Edits to an antibody Fv directed at a DUF2442 domain-containing protein

The target was a DUF2442 domain-containing protein from Pseudomonadota.

Target sequence: MIKLKSTESKDGYRLLLHFSDNTCGTYDFTPFIEAATEMTTPLSDPPFFSRYFIELGALAWPNGFDLSAESLHRRLQESGGLRNNAEAA

Starting Fv, with heavy (HC) and light (LC) chains each numbered sequentially: VH: QVQLVQSGAEVKKPGASVKVSCKASGYNFLSSFIHWVRQAPGQGLEWMGRILIRLDKAKYAPRLQDRVTMTRDTSTSTVYMELSSLRSEDTAVYYCARFYEEKGVSKSVWGQGTTVTVSS VL: DVVMTQSPLSLPVTLGQPASISCKSSQSLDNSEGLLTLNWFQQRPGQSPRRLIYKISKRASGVPDRFSGSGSGTDFTLKISRVEAEDVGVYYCMQEGPTSSTFGQGTRLEIK

Predicted structure:
Amino acid sequence: MIKLKSTESKDGYRLLLHFSDNTCGTYDFTPFIEAATEMTTPLSDPPFFSRYFIELGALAWPNGFDLSAESLHRRLQESGGLRNNAEAA
Amino acid sequence: QVQLVQSGAEVKKPGASVKVSCKASGYNFLSSFIHWVRQAPGQGLEWMGRILIRLDKAKYAPRLQDRVTMTRDTSTSTVYMELSSLRSEDTAVYYCARFYEEKGVSKSVWGQGTTVTVSS
Amino acid sequence: DVVMTQSPLSLPVTLGQPASISCKSSQSLDNSEGLLTLNWFQQRPGQSPRRLIYKISKRASGVPDRFSGSGSGTDFTLKISRVEAEDVGVYYCMQEGPTSSTFGQGTRLEIK
């Protein structure tokens, strides 16, 4: 079961995601925001976007919008954006 | 208090354009999106499009996308819908609407409607 | 382009009796990220529409519990458990998606 271990902010609506299988990738949330749903529209506000957190291995925001680590991992894999955490800290 | 106040009624000739305004108040305008919906006399509701305010990005109904443009002015908290190449079948009441969630409760606010009449 | 088809288009109902309105979509509205969903709106005579149901089954603010929504895939239903005089009007389903949204043709509810 893939879980999100940590995440860090990048410019714009991008987050670097670190997964439990020692992979990572930078995900651009702009398409979710441009969908303009009631749940995703608050993310367009940069202070609100920055209030992401990890809950039970999933990515979440205070308004209840969440995305599973498996969904994010699959999307990065399909786009070619998933890479190994080969770089040691 | 969240409000959407629209511009007044318009009478236009075929081939002209119309630009309807929708002024928002009582909330953070940038953290919203606005739908435009029209209703021809005696007919049902037709979705025209929506605009995400912060990014100035709109999506349009496929049947209208060649003729409709949605814009916003953040300094006046106003959204605009412009429909070009007007035809008689564009005669309708045009609404702006905001759907949102506040403290876990879903709400909707609609403008009062703008009647656009297209006649020769 | 998603087509929403409502039935019936006209629904005469006796006061106090249940009513049920069907809405079918031309494409499945199932998805794991919540980017596709189904709303129900009520438009009373001479008024702007108001949202009754969002996210298929959740009641909007101030909507009585006699209204309920259900469904999945392509089939959705709005139910009124006991019709009251104030329920007269036209009811619309609306799919809401990442690129576009679409209303059904509407169902006129009348007291017979």

All structures and binding effects described here came from computation, not measurement.

1. The starting design served as the baseline for three edits: F to Y at HC position 33, L to I at HC position 52, and E to D at LC position 33. HC F33 had rested against target A36, T37, E38 and T41, and HC L52 against target I33, A36 and T41. LC E33 had touched target F32 and L67, hydrogen-bonded to S71 and formed salt bridges with R74 and R75. Predicted binding was weaker, and the baseline stood. The variant could not be placed reliably on the target. The shorter aspartate may have reached the arginines poorly, but no edit could be singled out.

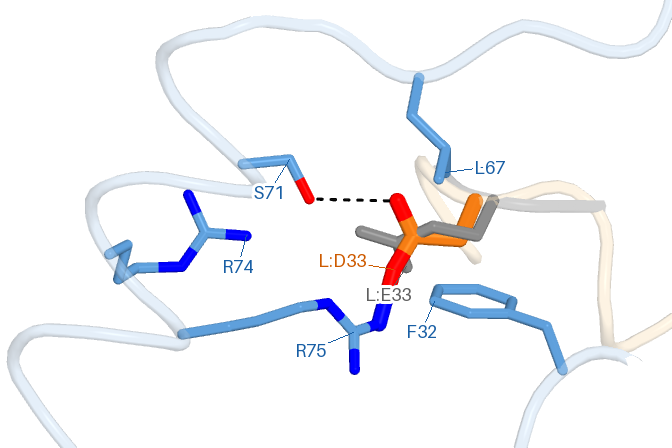
E to D at LC position 33, with the old side chain in gray, the new one in orange, and target F32, L67, S71, R74 and R75 in blue. The close-ups each come from a single predicted structure, whose polar contacts are dashed; the text counts only contacts that most of the models share.

2. This variant combined L to E at HC position 30, S to D at HC position 32, and P to E at LC position 98. The old residues had only grazed the target, at S44, at T41, and at E34 and A35, respectively. It ranked about the same and was not kept. HC E30 made no lasting contact and the other two stayed peripheral, which probably explained why the added charges were tolerated.

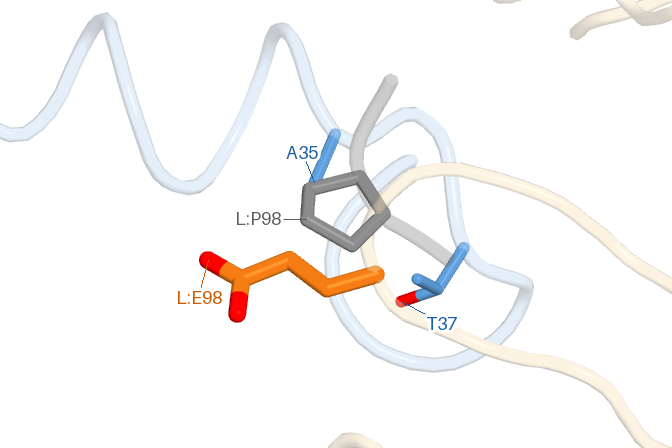
P to E at LC position 98, with target A35 and T37.

3. The edits were S to G at HC position 32, S to E at HC position 106, and L to I at LC position 35. HC S32 had brushed target T41, HC S106 had hydrogen-bonded to target E38, and LC L35 had lain against target F32. The predicted effect was strongly negative, and the edits were dropped. No dependable complex emerged. Repulsion between the new glutamate and target E38 was a plausible cause, though it was not tested alone.

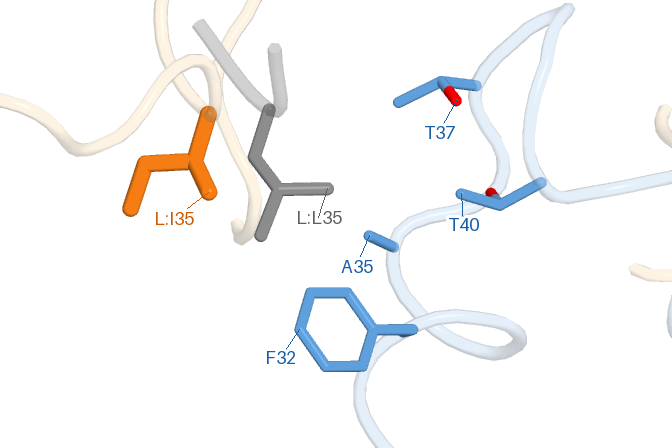
L to I at LC position 35, overlaid on the baseline's pose, with target F32, A35, T37 and T40.

4. A single edit, F to W at HC position 33, replaced the ring that met target A36, T37, E38 and T41. By the model, this variant was far less likely to bind, and it was discarded. Its placement was uncertain, but the larger indole may not have fitted against this target loop.

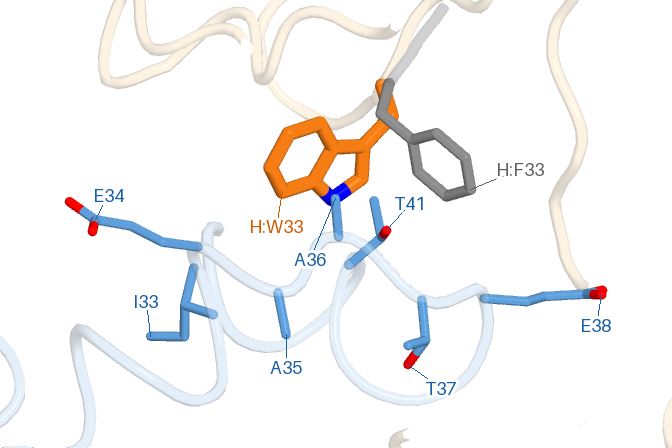
F to W at HC position 33, with target residues including A36, T37, E38 and T41.

5. The edit L to T at HC position 52 changed the side chain nestled among target I33, A36 and T41. The variant ranked far worse, leaving the baseline in place. The model found no convincing binding arrangement. Threonine, being shorter and more polar, probably could not cover this largely nonpolar patch as leucine had.

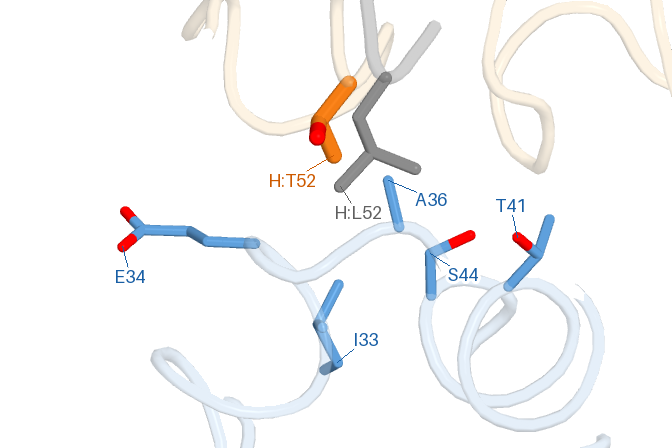
L to T at HC position 52, with target I33, E34, A36, T41 and S44.

6. The edit P to V at LC position 98 replaced a residue in marginal contact with target E34 and A35. Predicted binding was essentially unchanged, and proline was retained. Valine only skimmed target A35, suggesting that little depended on this side chain.

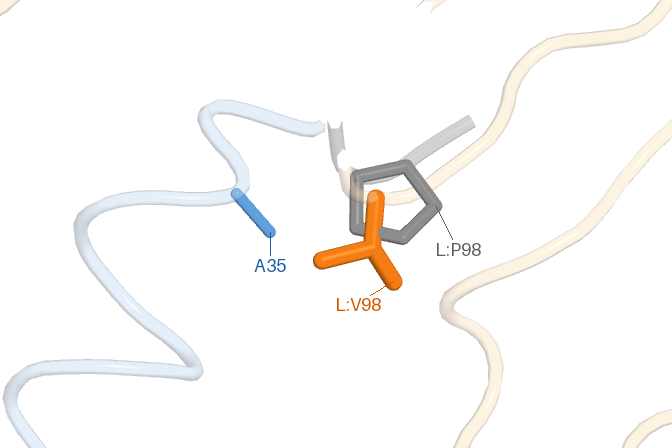
P to V at LC position 98, with target A35.

7. Three edits came together: F to L at HC position 99, E to S at HC position 101, and Y to W at LC position 54. HC F99 had pressed against target E38, while HC E101 and the framework residue LC Y54 had touched it lightly. HC E101 had also brushed target M39. The combination was predicted to improve binding and became the baseline. HC S101 made a backbone hydrogen bond to target E38, which HC L99 only grazed. LC W54 hydrogen-bonded to target E38 and lay against it and M39. Elsewhere, LC E96 gained a hydrogen bond to the backbone of target E38, while HC S106 lost its bond to that residue. Removing a negative charge near target E38 may have helped, although the edits' shares could not be separated here.

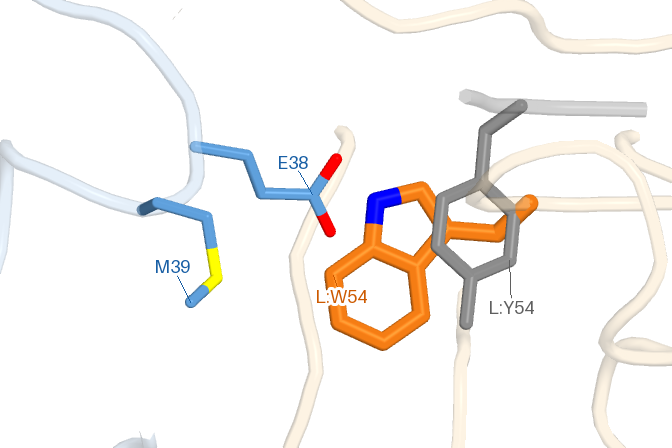
Y to W at LC position 54, with target E38 and M39.

8. The edit L to F at HC position 99 restored the original residue where leucine had lightly touched target E38. The predicted effect was negative, so leucine stayed. Phenylalanine again leaned on target E38 and HC F33 regained target A36, but HC K59 and LC E96 lost their packing against target A35 and T37, respectively. In this setting, the extra bulk may have displaced neighboring contacts.

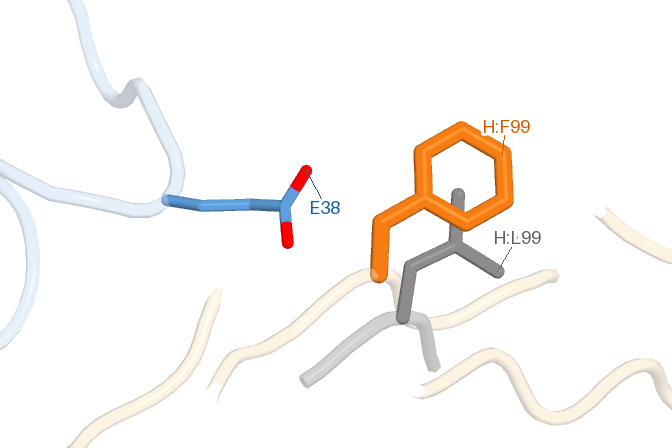
L to F at HC position 99, with target E38.

9. This variant carried F to V at HC position 33, L to K at HC position 99, and L to I at LC position 35. HC F33 had contacted target T37, E38 and T41, HC L99 had grazed target E38, and LC L35 had rested on target F32. The predicted effect was neutral, and the baseline held. HC V33 met target A36 and T41, HC K99 lay against target E38 without a salt bridge, and LC I35 kept the contact with target F32. Gains and losses may have cancelled.

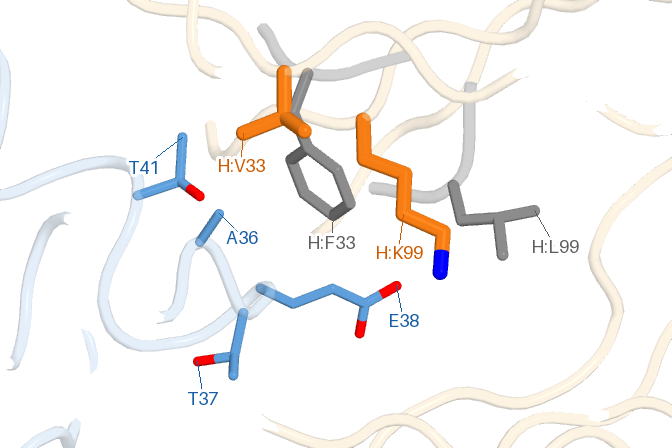
F to V at HC position 33 and L to K at HC position 99, with target A36, T37, E38 and T41.

10. The edits were F to A at HC position 33, L to F at HC position 99, and W to Y at LC position 54. HC F33 had covered target T37, E38 and T41, HC L99 had skimmed target E38, and LC W54 had engaged target E38 and M39. Predicted binding was much stronger, and this variant became the baseline. HC A33 only brushed target A36 and T41, HC F99 scarcely reached target E38, and LC Y54 had no stable contact. However, HC L52 regained target A36, and HC S106 its hydrogen bond to target E38. The contacts alone did not explain so large a gain. Since the other two edits were reversions, a reasonable inference was that alanine relieved crowding against the target loop, perhaps also leaving room for HC F99.

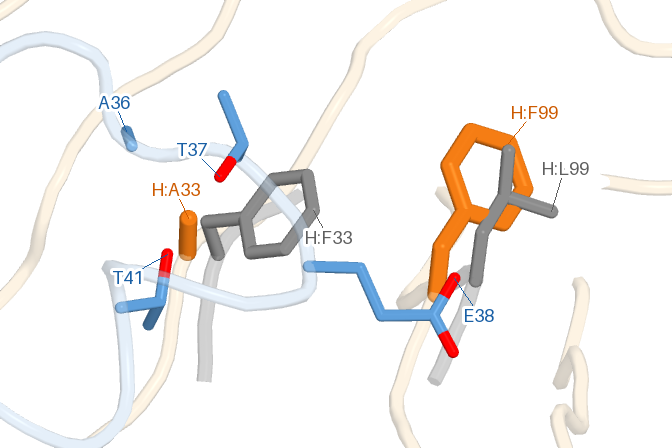
F to A at HC position 33 and L to F at HC position 99, with target A36, T37, E38 and T41.

11. The edit Y to F at HC position 100 removed the hydroxyl from a residue in slight contact with target E38. The variant ranked better and was adopted as the baseline. Phenylalanine touched target E38 just as lightly, so direct contact offered no explanation. A small shift in fit may have mattered: HC L52 reached target S44, HC K59 reached target A35, and HC R50 moved a hydrogen bond from the backbone of target E34 to that of A36. HC S106 lost its bond to target E38.

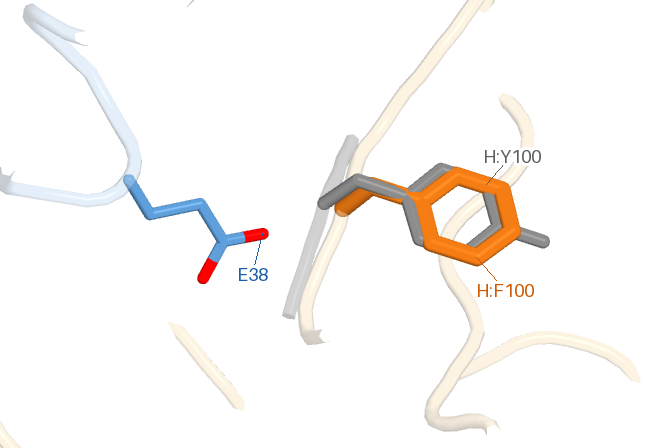
Y to F at HC position 100, with target E38.

12. The edit R to F at HC position 50 replaced an arginine that lay against target A36 and hydrogen-bonded to the backbone of A35 and A36. It was predicted to impair binding severely and was rejected. Phenylalanine still touched target A36 but could not donate hydrogen bonds, and HC S101 lost its bond to target E38. The arginine had probably helped hold the target loop in position.

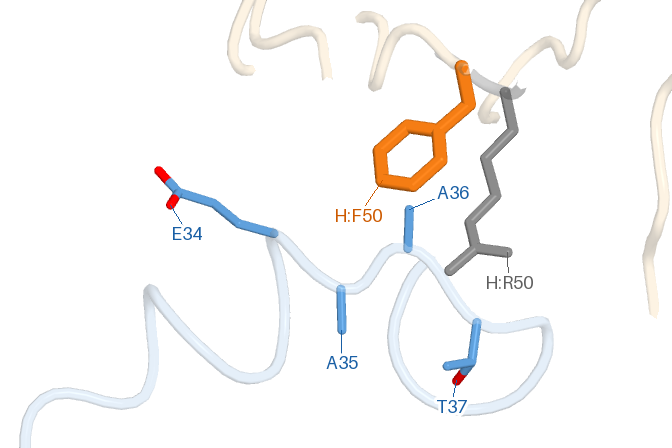
R to F at HC position 50, with target E34, A35, A36 and T37.

13. The edit P to L at LC position 98 altered a residue that just reached target A35 and T37. The variant ranked about level with the baseline and was set aside. Leucine made the same faint contacts, consistent with a tolerant position at the rim of the interface.

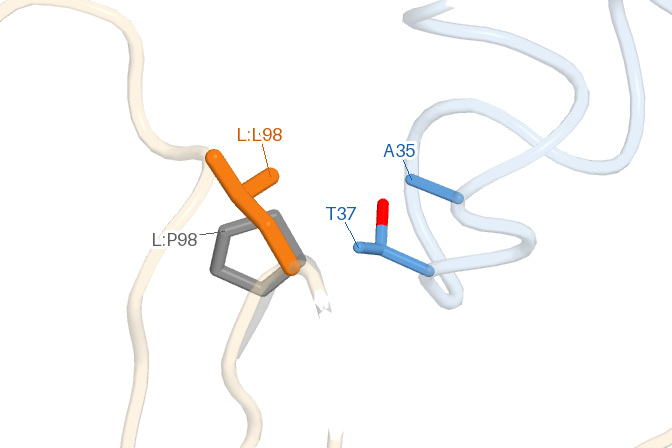
P to L at LC position 98, with target A35 and T37.

14. The edit G to A at LC position 34 added a methyl group where glycine had grazed target M39. By the model, binding was about as likely as before, and glycine stayed. Alanine kept the same glancing contact, apparently too distant to add useful packing.

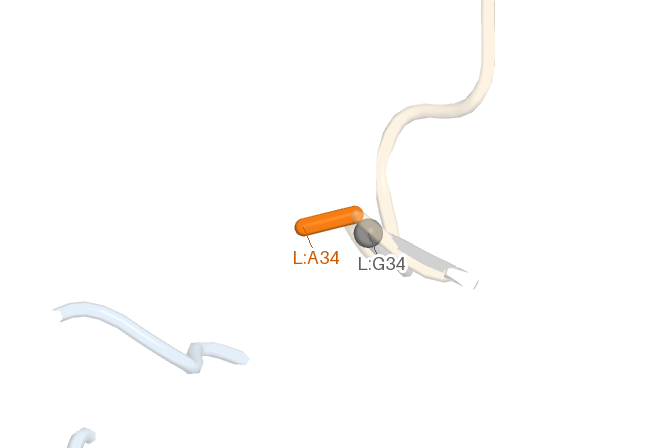
G to A at LC position 34, with no target residue near enough to be drawn.

15. This variant joined R to Y at HC position 54, L to I at LC position 35, and K to V at LC position 55. HC R54 had formed a salt bridge with target D45, hydrogen-bonded to the backbone of S44, and lain along S44 and P46. LC L35 and LC K55 had touched target F32 and M39, respectively. Predicted binding was far weaker, and none of the edits was kept. HC Y54 preserved the packing but neither polar interaction, LC V55 lost target M39, and LC I35 still met target F32. The lost salt bridge was a likely contributor, though the LC edits may have shared responsibility.

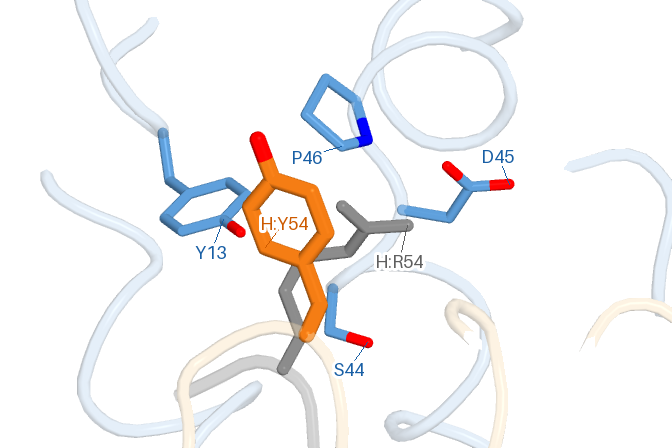
R to Y at HC position 54, with target Y13, S44, D45 and P46.

16. The edits were F to R at HC position 99, S to T at HC position 106, and E to R at LC position 33. HC F99 had brushed target E38, HC S106 had lacked a stable contact, and LC E33 had engaged target L67, S71, R74 and R75. The variant ranked far worse, and the baseline remained. No reliable structure of the complex resulted. Reversing the charge beside target R74 and R75 probably turned attraction into repulsion, although that edit was not isolated.

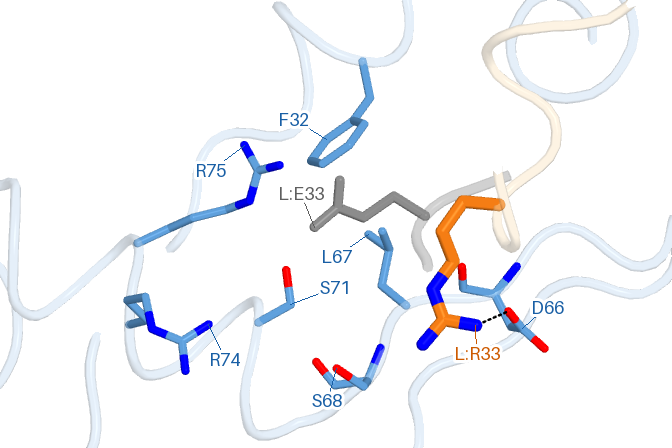
E to R at LC position 33, with target residues including L67, S71, R74 and R75.

The best design overall was variant 11, which ranked far better than the start and had a confidently predicted interface. Its net edits were F to A at HC position 33, Y to F at HC position 100, and E to S at HC position 101.

Final sequence: VH: QVQLVQSGAEVKKPGASVKVSCKASGYNFLSSAIHWVRQAPGQGLEWMGRILIRLDKAKYAPRLQDRVTMTRDTSTSTVYMELSSLRSEDTAVYYCARFFSEKGVSKSVWGQGTTVTVSS VL: DVVMTQSPLSLPVTLGQPASISCKSSQSLDNSEGLLTLNWFQQRPGQSPRRLIYKISKRASGVPDRFSGSGSGTDFTLKISRVEAEDVGVYYCMQEGPTSSTFGQGTRLEIK

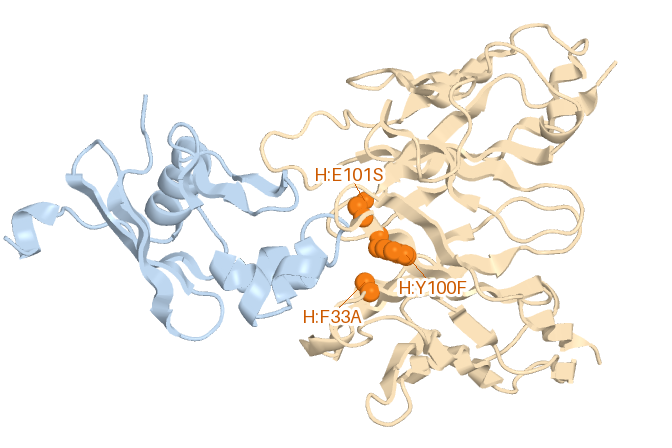
The final complex, with the target in pale blue, the binder in pale orange, and side chains that differ from the start as orange spheres.

The predictions favored a binder with well-matched polar anchors: arginine at HC position 50 for the backbone of target A35 and A36, arginine at HC position 54 for target D45, and glutamate at LC position 33 for target S71, R74 and R75. Target E38 was met by a salt bridge from LC R51, a hydrogen bond from the small, neutral HC S101, and a bond to its backbone from LC E96. Leucines supplied nonpolar packing, with HC L52 on target I33, A36 and T41, HC L55 on target Y13, and LC L35 on target F32. HC K57, HC K59 and LC K55 lay against target E34, A35 and M39, respectively.

The model also preferred phenylalanine to tyrosine at HC position 100 and, in combination with other edits, alanine at HC position 33. The edits tried at LC positions 34 and 98 made little difference. Single edits argued against tryptophan at HC position 33, phenylalanine at HC position 50 and threonine at HC position 52. Combined edits argued, less certainly, against acidic residues at HC positions 101 and 106 near target E38, removing the charge of HC R54, and shortening LC E33 or reversing its charge.